# Shaping an antibody interface against a YafQ family toxin

The target is a YafQ family toxin from a type II toxin-antitoxin system of Alphaproteobacteria. The site considered here combines helical surface with neighbouring strands and a short loop.

Target sequence: MRRLNATSRFRKDSARLERRGLSLEKMLRIVREIRLTGSPPVSTRPHILIGDWAGHLECHIAPDWLLIYQVDDNEVLLHRTGTHSDLFG

Starting antibody Fv: VH: EVQLVESGGGLVQPGGSLRLSCAASGFTIRFFYIHWVRQAPGKGLEWVAYIWALVKATDYADSVKGRFTISADTSKNTAYLQMNSLRAEDTAVYYCARMGQEEDDDDDKHSDYWGQGTLVTVSS VL: DIQMTQSPSSLSASVGDRVTITCRASQDIKFGFAWYQQKPGKAPKLLIYSAGKLESGVPSRFSGSGSGTDFTLTISSLQPEDFATYYCQQGLSAIFTFGQGTKVEIK

All structures and binding effects described here come from computation, not from experiment. Numbering is sequential along each chain. Antibody residues are labelled VH or VL, and unlabelled residues belong to the target. Each candidate is built on and compared with the baseline, the best design so far. The starting Fv is the first baseline and has no reliably modelled binding position.

## The heavy-chain loops

The first candidate combines VH Y33L, T58S and D107E, one substitution in each heavy-chain CDR. None of the original residues has contacts that can be assigned. The candidate is a poorer predicted binder and is set aside. Its placement is equally uncertain, so contacts offer no explanation.

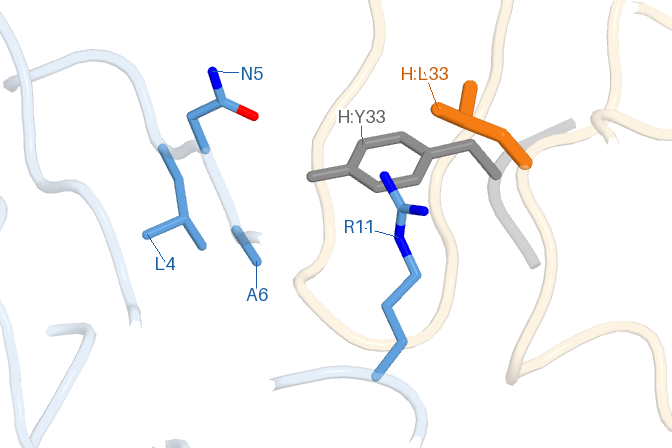
VH Y33L near target Leu4, Asn5, Ala6 and Arg11, with the old side chain gray, the new one orange and target residues blue. In every panel, a dashed line is a polar contact in that particular model; the text counts only contacts that most of the models share.

VH V55F enlarges a CDR-H2 valine that likewise has no defined partners. The modelled interface improves greatly, and this becomes the baseline. The Fv now has a defined position, with VH Phe55 against Leu4, Phe10, Leu28, Val31 and Leu78. These residues form a hydrophobic patch spanning helices and strands, and a large nonpolar ring probably anchors the antibody by covering it.

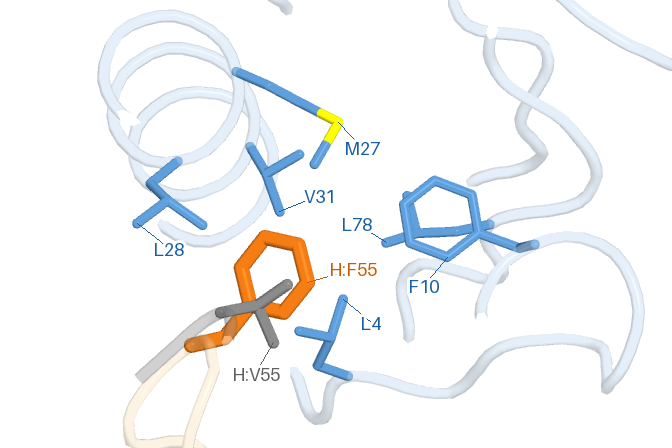
VH V55F with target Leu4, Phe10, Met27, Leu28, Val31 and Leu78.

In CDR-H3, VH E103H replaces a glutamate that only grazes Arg9 and Lys12. The result is a better predicted binder, and the histidine is carried forward. It makes only light contact with Ser8 and Lys12, but VH Gln101 now meets Ser8, while VH Asp104 rests against Arg9 and forms a salt bridge with Lys12. The benefit may come from repositioning these neighbours.

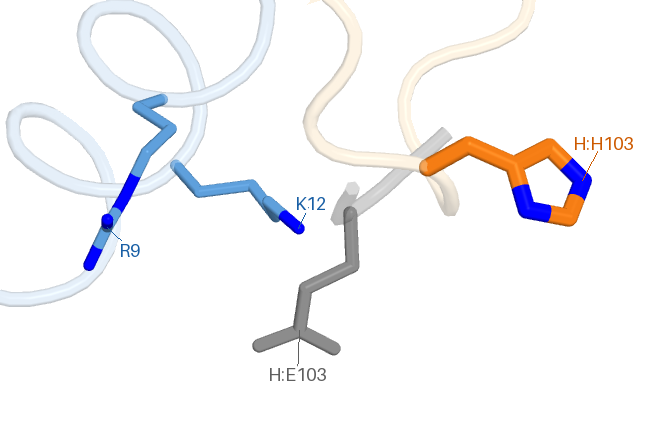
VH E103H with target Arg9 and Lys12.

## Around the Arg11 helix

The next candidate carries VH Y33L, Q101K and D104L. In the baseline, VH Tyr33 hydrogen-bonds to the Leu4 backbone and lies against Arg11, VH Gln101 contacts Ser8 and Arg11, and VH Asp104 engages Arg9 and Lys12. The modelled interface deteriorates sharply, and no dependable placement remains. Removing an acid and adding a lysine plausibly suits this basic helix badly, although the three effects cannot be separated.

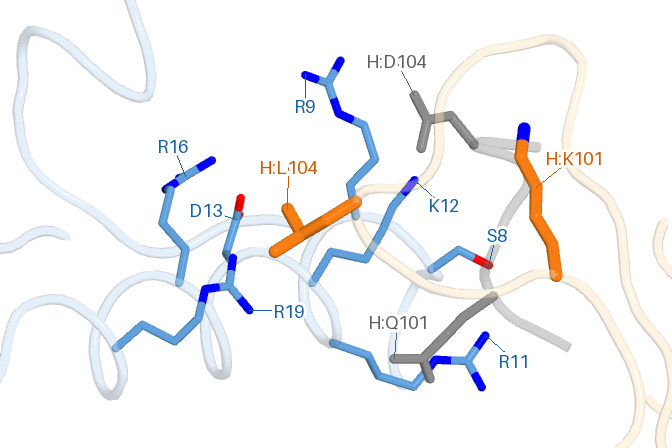
VH D104L and Q101K laid onto the baseline's pose, near target Ser8, Arg9, Arg11 and Lys12.

VH D107P alters a CDR-H3 aspartate with no lasting target contact. This candidate is a poorer predicted binder. The proline reaches Leu77, and VH Phe31 and Phe32 gain contacts with Arg11, but VH Tyr33 and Trp52 lose their packing there and VH Phe31 leaves Glu18. Proline restricts the backbone, which may disturb how the surrounding loops sit.

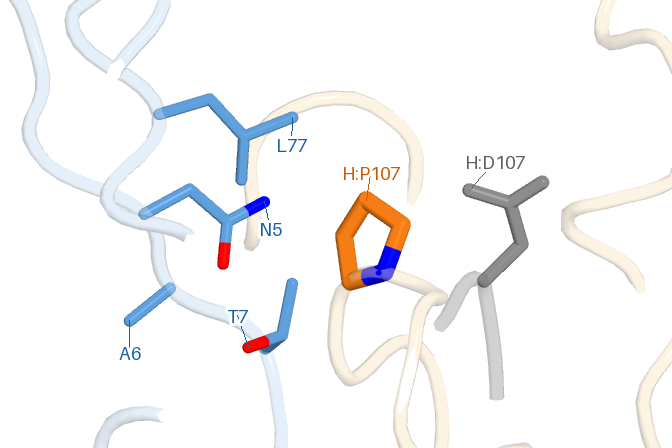
VH D107P with target Asn5, Ala6, Thr7 and Leu77.

## The hydrophobic patch and its rim

VH F55V restores the original valine in place of the ring that covers Leu4, Phe10, Leu28, Val31 and Leu78. The modelled interface deteriorates greatly. Valine reaches only Leu4 and Leu28, and VH Phe31, Leu54 and Ala57 each lose a contact too. The ring therefore seems both to fill the patch and to seat its neighbours.

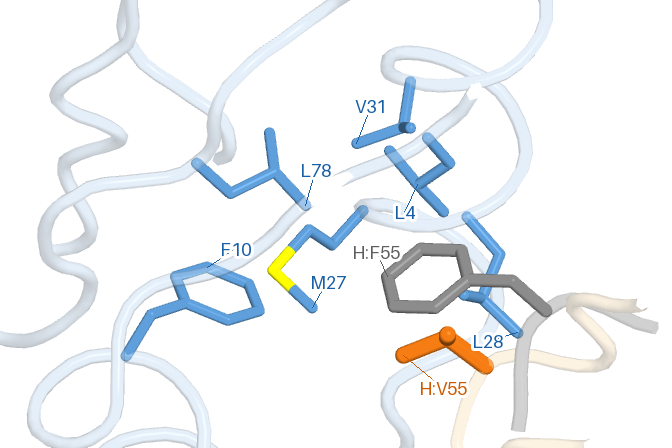
VH F55V with target Leu4, Phe10, Met27, Leu28, Val31 and Leu78.

VH Y33V removes the CDR-H1 tyrosine that spans the Leu4 backbone and Arg11. It yields a much poorer predicted binder. Valine makes no persistent contact, and VH Lys109 loses a hydrogen bond to the Ala6 backbone. New contacts from VH Glu102 to Lys12 and VL Ala94 to Asn5 do not compensate. A short, nonpolar side chain apparently cannot engage this rim.

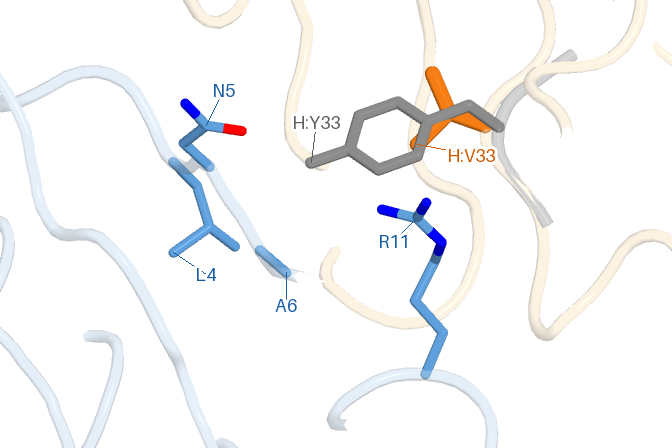
VH Y33V with target Leu4, Asn5, Ala6 and Arg11.

VH F55L exchanges the ring on the hydrophobic patch for an aliphatic side chain longer than valine. The modelled interface deteriorates, though less than with valine. Leucine keeps Leu4, Phe10 and Leu28 but misses Val31 and Leu78. VH Lys56 gains contact with Leu28 as VH Leu54 loses it, and VH Phe31 leaves Ser14. The order of phenylalanine, leucine, then valine suggests that coverage matters as well as hydrophobicity.

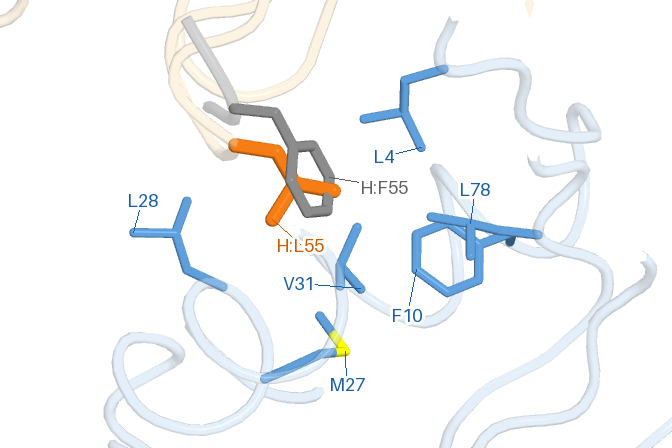
VH F55L with target Leu4, Phe10, Met27, Leu28, Val31 and Leu78.

VH R30K changes the CDR-H1 arginine that forms a salt bridge with Glu18. The candidate is a better predicted binder and becomes the baseline. Lysine keeps the positive charge and the same salt bridge, so the contacts do not explain the gain.

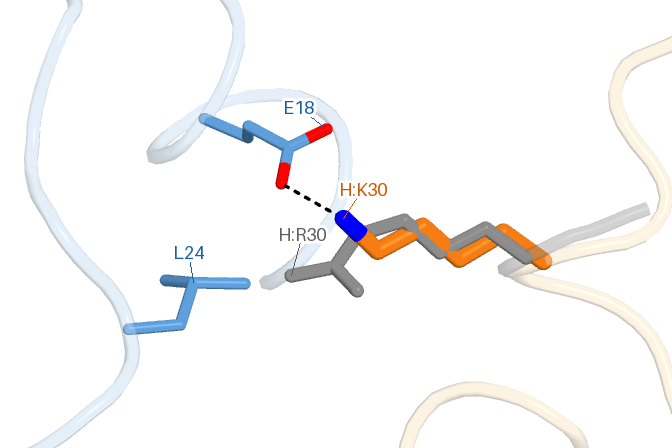
VH R30K with target Glu18 and Leu24.

VH Y33N puts a small amide in place of the tyrosine touching Arg11 and the Leu4 backbone. The modelled interface is about as good as before, and the baseline keeps tyrosine. The Fv shifts, and asparagine hydrogen-bonds to Arg11. VH Phe31, His103 and Asp104 gain contacts, while VH Ala57, Met99 and Gly100 lose some. Set beside valine, this suggests that polarity can make up for lost size here.

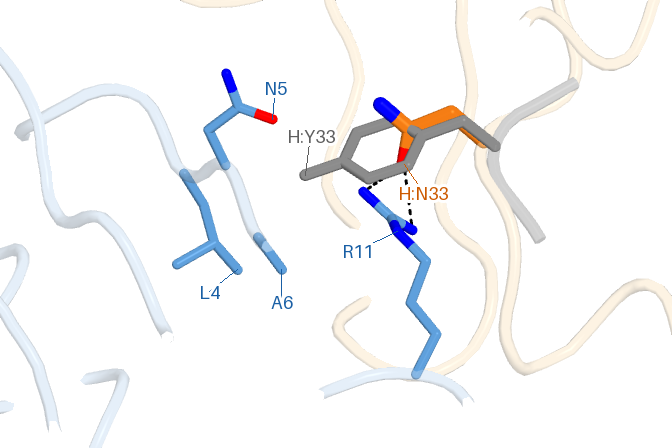
VH Y33N with target Leu4, Asn5, Ala6 and Arg11.

## CDR-H2 and the light-chain edge

VH A57D comes together with VL S93T and F96W in CDR-L3. VH Ala57 lies against Leu4, VL Ser93 brushes Asn5 and Glu75, and VL Phe96 has no regular target partner. The modelled interface improves, and all three substitutions enter the baseline.

VH Asp57 still contacts Leu4, while neither new VL residue holds a target contact. VH Tyr33 loses its hydrogen bond to Leu4, VH Trp52 leaves Leu78, and VH Met99 leaves Arg11. An acid may suit the vicinity of Arg35, but the contacts do not account for the gain, and no single substitution can be credited.

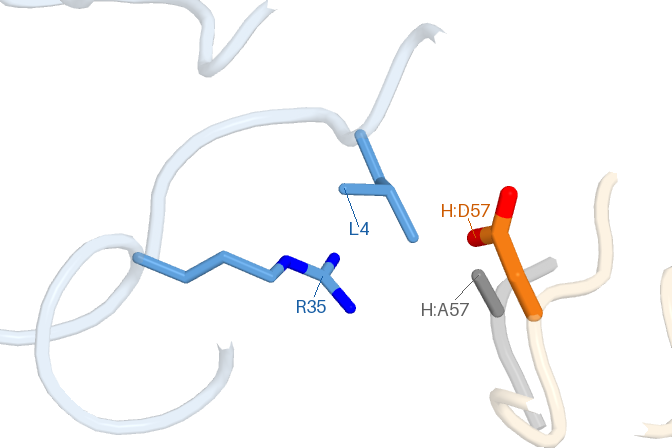
VH A57D with target Leu4 and Arg35.

Another candidate joins VH K56D and D106L with VL G91S. Of the original residues, only VH Asp106 contacts the target, lightly, at Thr7. This is a far poorer predicted binder, with no reliable placement. Altered charge or loop shape could be responsible, but the sparse original contacts leave the cause open.

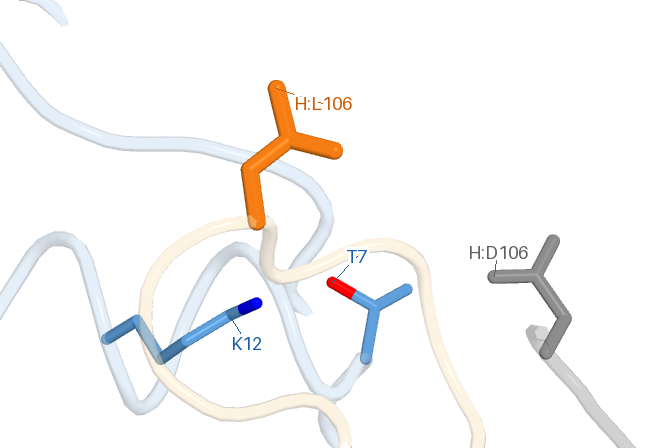
VH D106L laid onto the baseline's pose, near target Thr7 and Lys12.

VH W52F, D57R and D108L form the next set. VH Trp52 lies across Leu4, Ala6, Phe10 and Arg11, VH Asp57 touches Leu4, and VH Asp108 has no stable contact. The modelled interface deteriorates severely, and the Fv's position becomes uncertain. A smaller ring may cover too little, and added positive charge may be repelled by nearby arginines, but neither effect is isolated.

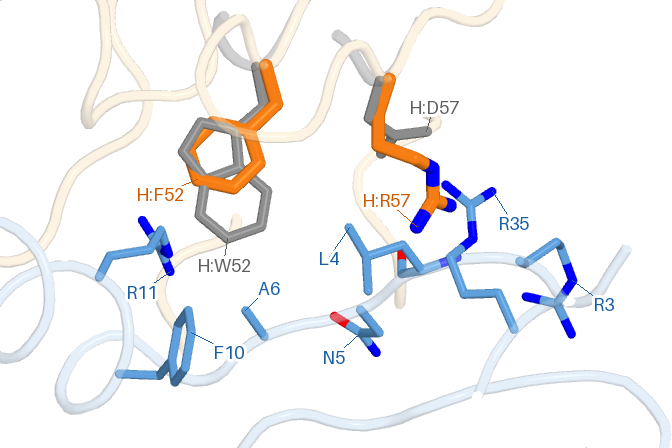
VH W52F and D57R laid onto the baseline's pose, near target Leu4, Ala6, Phe10, Arg11 and Arg35.

## The basic face and surrounding loops

VH Q101N shortens a side chain by one methylene. The glutamine lies against Ser8 and Arg11 and hydrogen-bonds to Arg11, while its backbone bonds to Lys12. The candidate is a much poorer predicted binder. Asparagine only skims Ser8 and Lys12, and VH Gly100 loses its backbone hydrogen bond to Arg11. VH Asp108 picks up Ser8 and a salt bridge with Arg11 without making up the loss. The amide probably needs glutamine's reach.

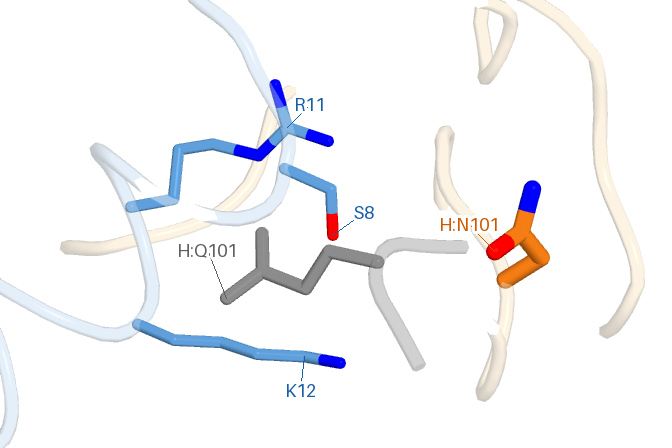
VH Q101N with target Ser8, Arg11 and Lys12.

VH Q101E and K109E are combined with VL K53S. VH Gln101 has the contacts just described, VH Lys109 sits near the like-charged Arg11, and VL Lys53 has no lasting contact. The modelled interface deteriorates markedly. VH Glu101 touches Ser8 and forms a salt bridge with Arg11, while the other new residues hold no contacts. The Fv shifts, however: VH Tyr33 and Trp52 lose Arg11, and VH Trp52 also loses Phe10. Better charge matching apparently does not offset the displaced packing.

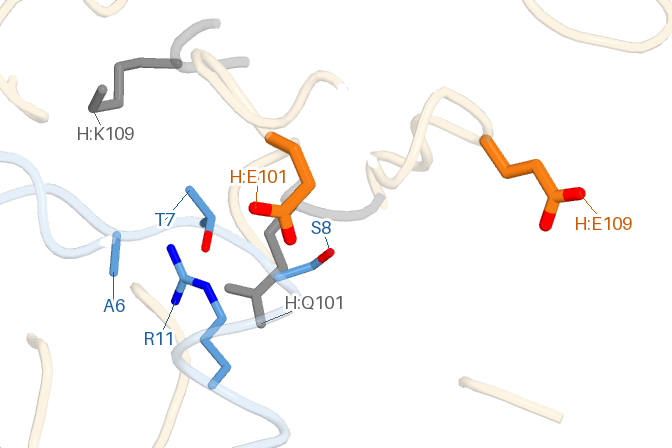
VH Q101E and K109E near target Ala6, Thr7, Ser8 and Arg11, with the baseline laid onto the new pose.

VL G32R adds a long, charged side chain at a CDR-L1 position with no consistent target contact. The modelled interface is essentially unchanged, and glycine stays. Arginine finds no partner either, probably because it lies too far from the target.

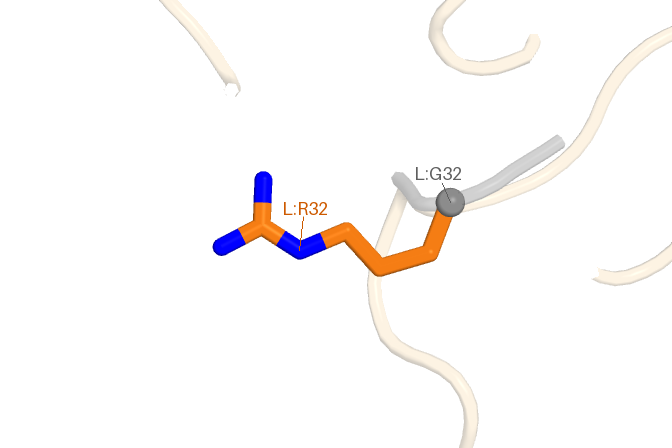
VL G32R, with no target residue close enough to be drawn.

VH F31L, D57L and D104N alter all three heavy-chain CDRs. VH Phe31 covers Ser14, Ala15, Glu18 and Leu24, VH Asp57 touches Leu4, and VH Asp104 forms salt bridges with Arg9 and Lys12. A far poorer predicted binder results. In a shifted pose, VH Leu31 moves to Arg11, VH Leu57 meets Leu4 and Arg35, and VH Asn104 disengages. VH Trp52 again loses Phe10 and Arg11. The lost ring and salt bridges are plausible contributors, though their shares are unknown.

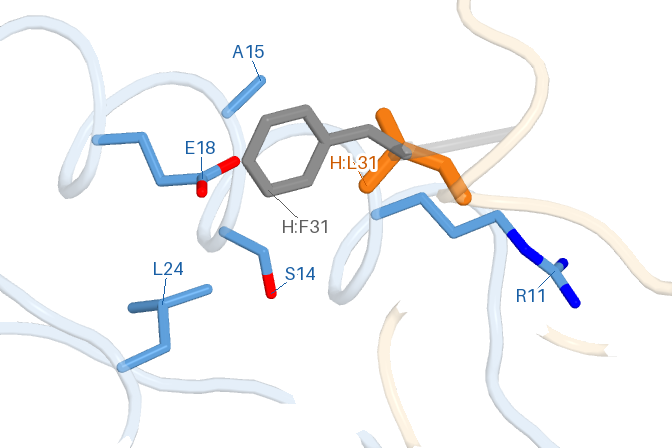
VH F31L with target Arg11, Ser14, Ala15, Glu18 and Leu24.

VH Y33L is paired with VH E102D and D105Y. VH Tyr33 rests on Arg11, the VH Glu102 backbone hydrogen-bonds to Lys12, and VH Asp105 grazes Ser8. The modelled interface deteriorates greatly. As the Fv shifts, VH Leu33 keeps only faint contact with Arg11, VH Asp102 moves to Thr7 and the Ser8 backbone, and VH Tyr105 holds no contact. VH Trp52 leaves Phe10 and VH Phe31 leaves Leu24, so lost hydrophobic packing may again contribute.

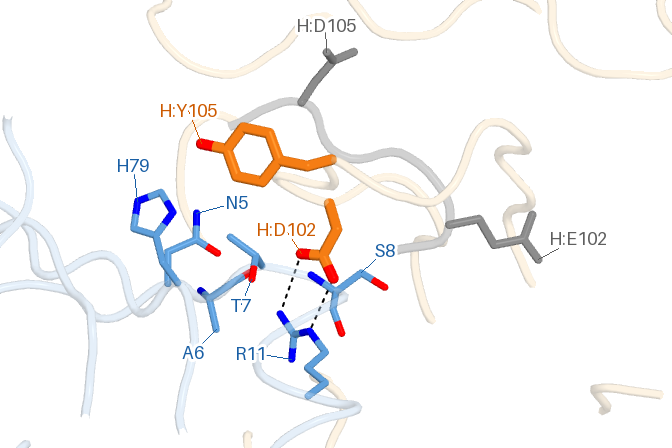
VH E102D and D105Y near target Asn5, Thr7, Ser8 and Arg11, with the baseline laid onto the new pose.

## What the target wants

The best design carries VH R30K, V55F, A57D and E103H with VL S93T and F96W. It is a far better predicted binder than the starting Fv, and its interface is modelled with confidence.

Final sequence: VH: EVQLVESGGGLVQPGGSLRLSCAASGFTIKFFYIHWVRQAPGKGLEWVAYIWALFKDTDYADSVKGRFTISADTSKNTAYLQMNSLRAEDTAVYYCARMGQEHDDDDDKHSDYWGQGTLVTVSS VL: DIQMTQSPSSLSASVGDRVTITCRASQDIKFGFAWYQQKPGKAPKLLIYSAGKLESGVPSRFSGSGSGTDFTLTISSLQPEDFATYYCQQGLTAIWTFGQGTKVEIK

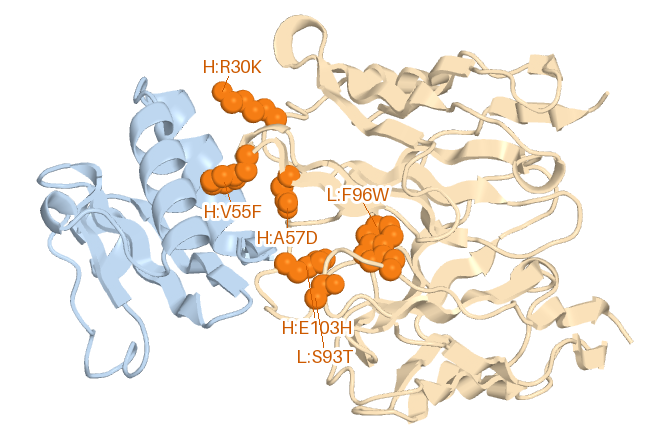
The final complex, with the target pale blue, the antibody pale orange and side chains that differ from the start as orange spheres.

The predictions favor an interface carried by VH. The clearest preference is for a large hydrophobic side chain, phenylalanine among those tried, at VH position 55, covering Leu4, Phe10, Leu28, Val31 and Leu78. VH Phe31, Trp52 and Leu54 extend this packing, although none is tested alone.

Along the helix, the predictions favor glutamine at VH 101 to reach Arg11, histidine at VH 103, and lysine at VH 30 opposite Glu18. VH position 33 accepts tyrosine or asparagine. An acid at VH 104 pairs with Arg9 and Lys12, though it is only ever replaced alongside other substitutions.

The predictions disfavor smaller side chains at VH 55, a shorter amide at VH 101, valine at VH 33 and proline at VH 107. They also weigh against combinations that pull VH Trp52 away from Phe10, even when a new salt bridge forms.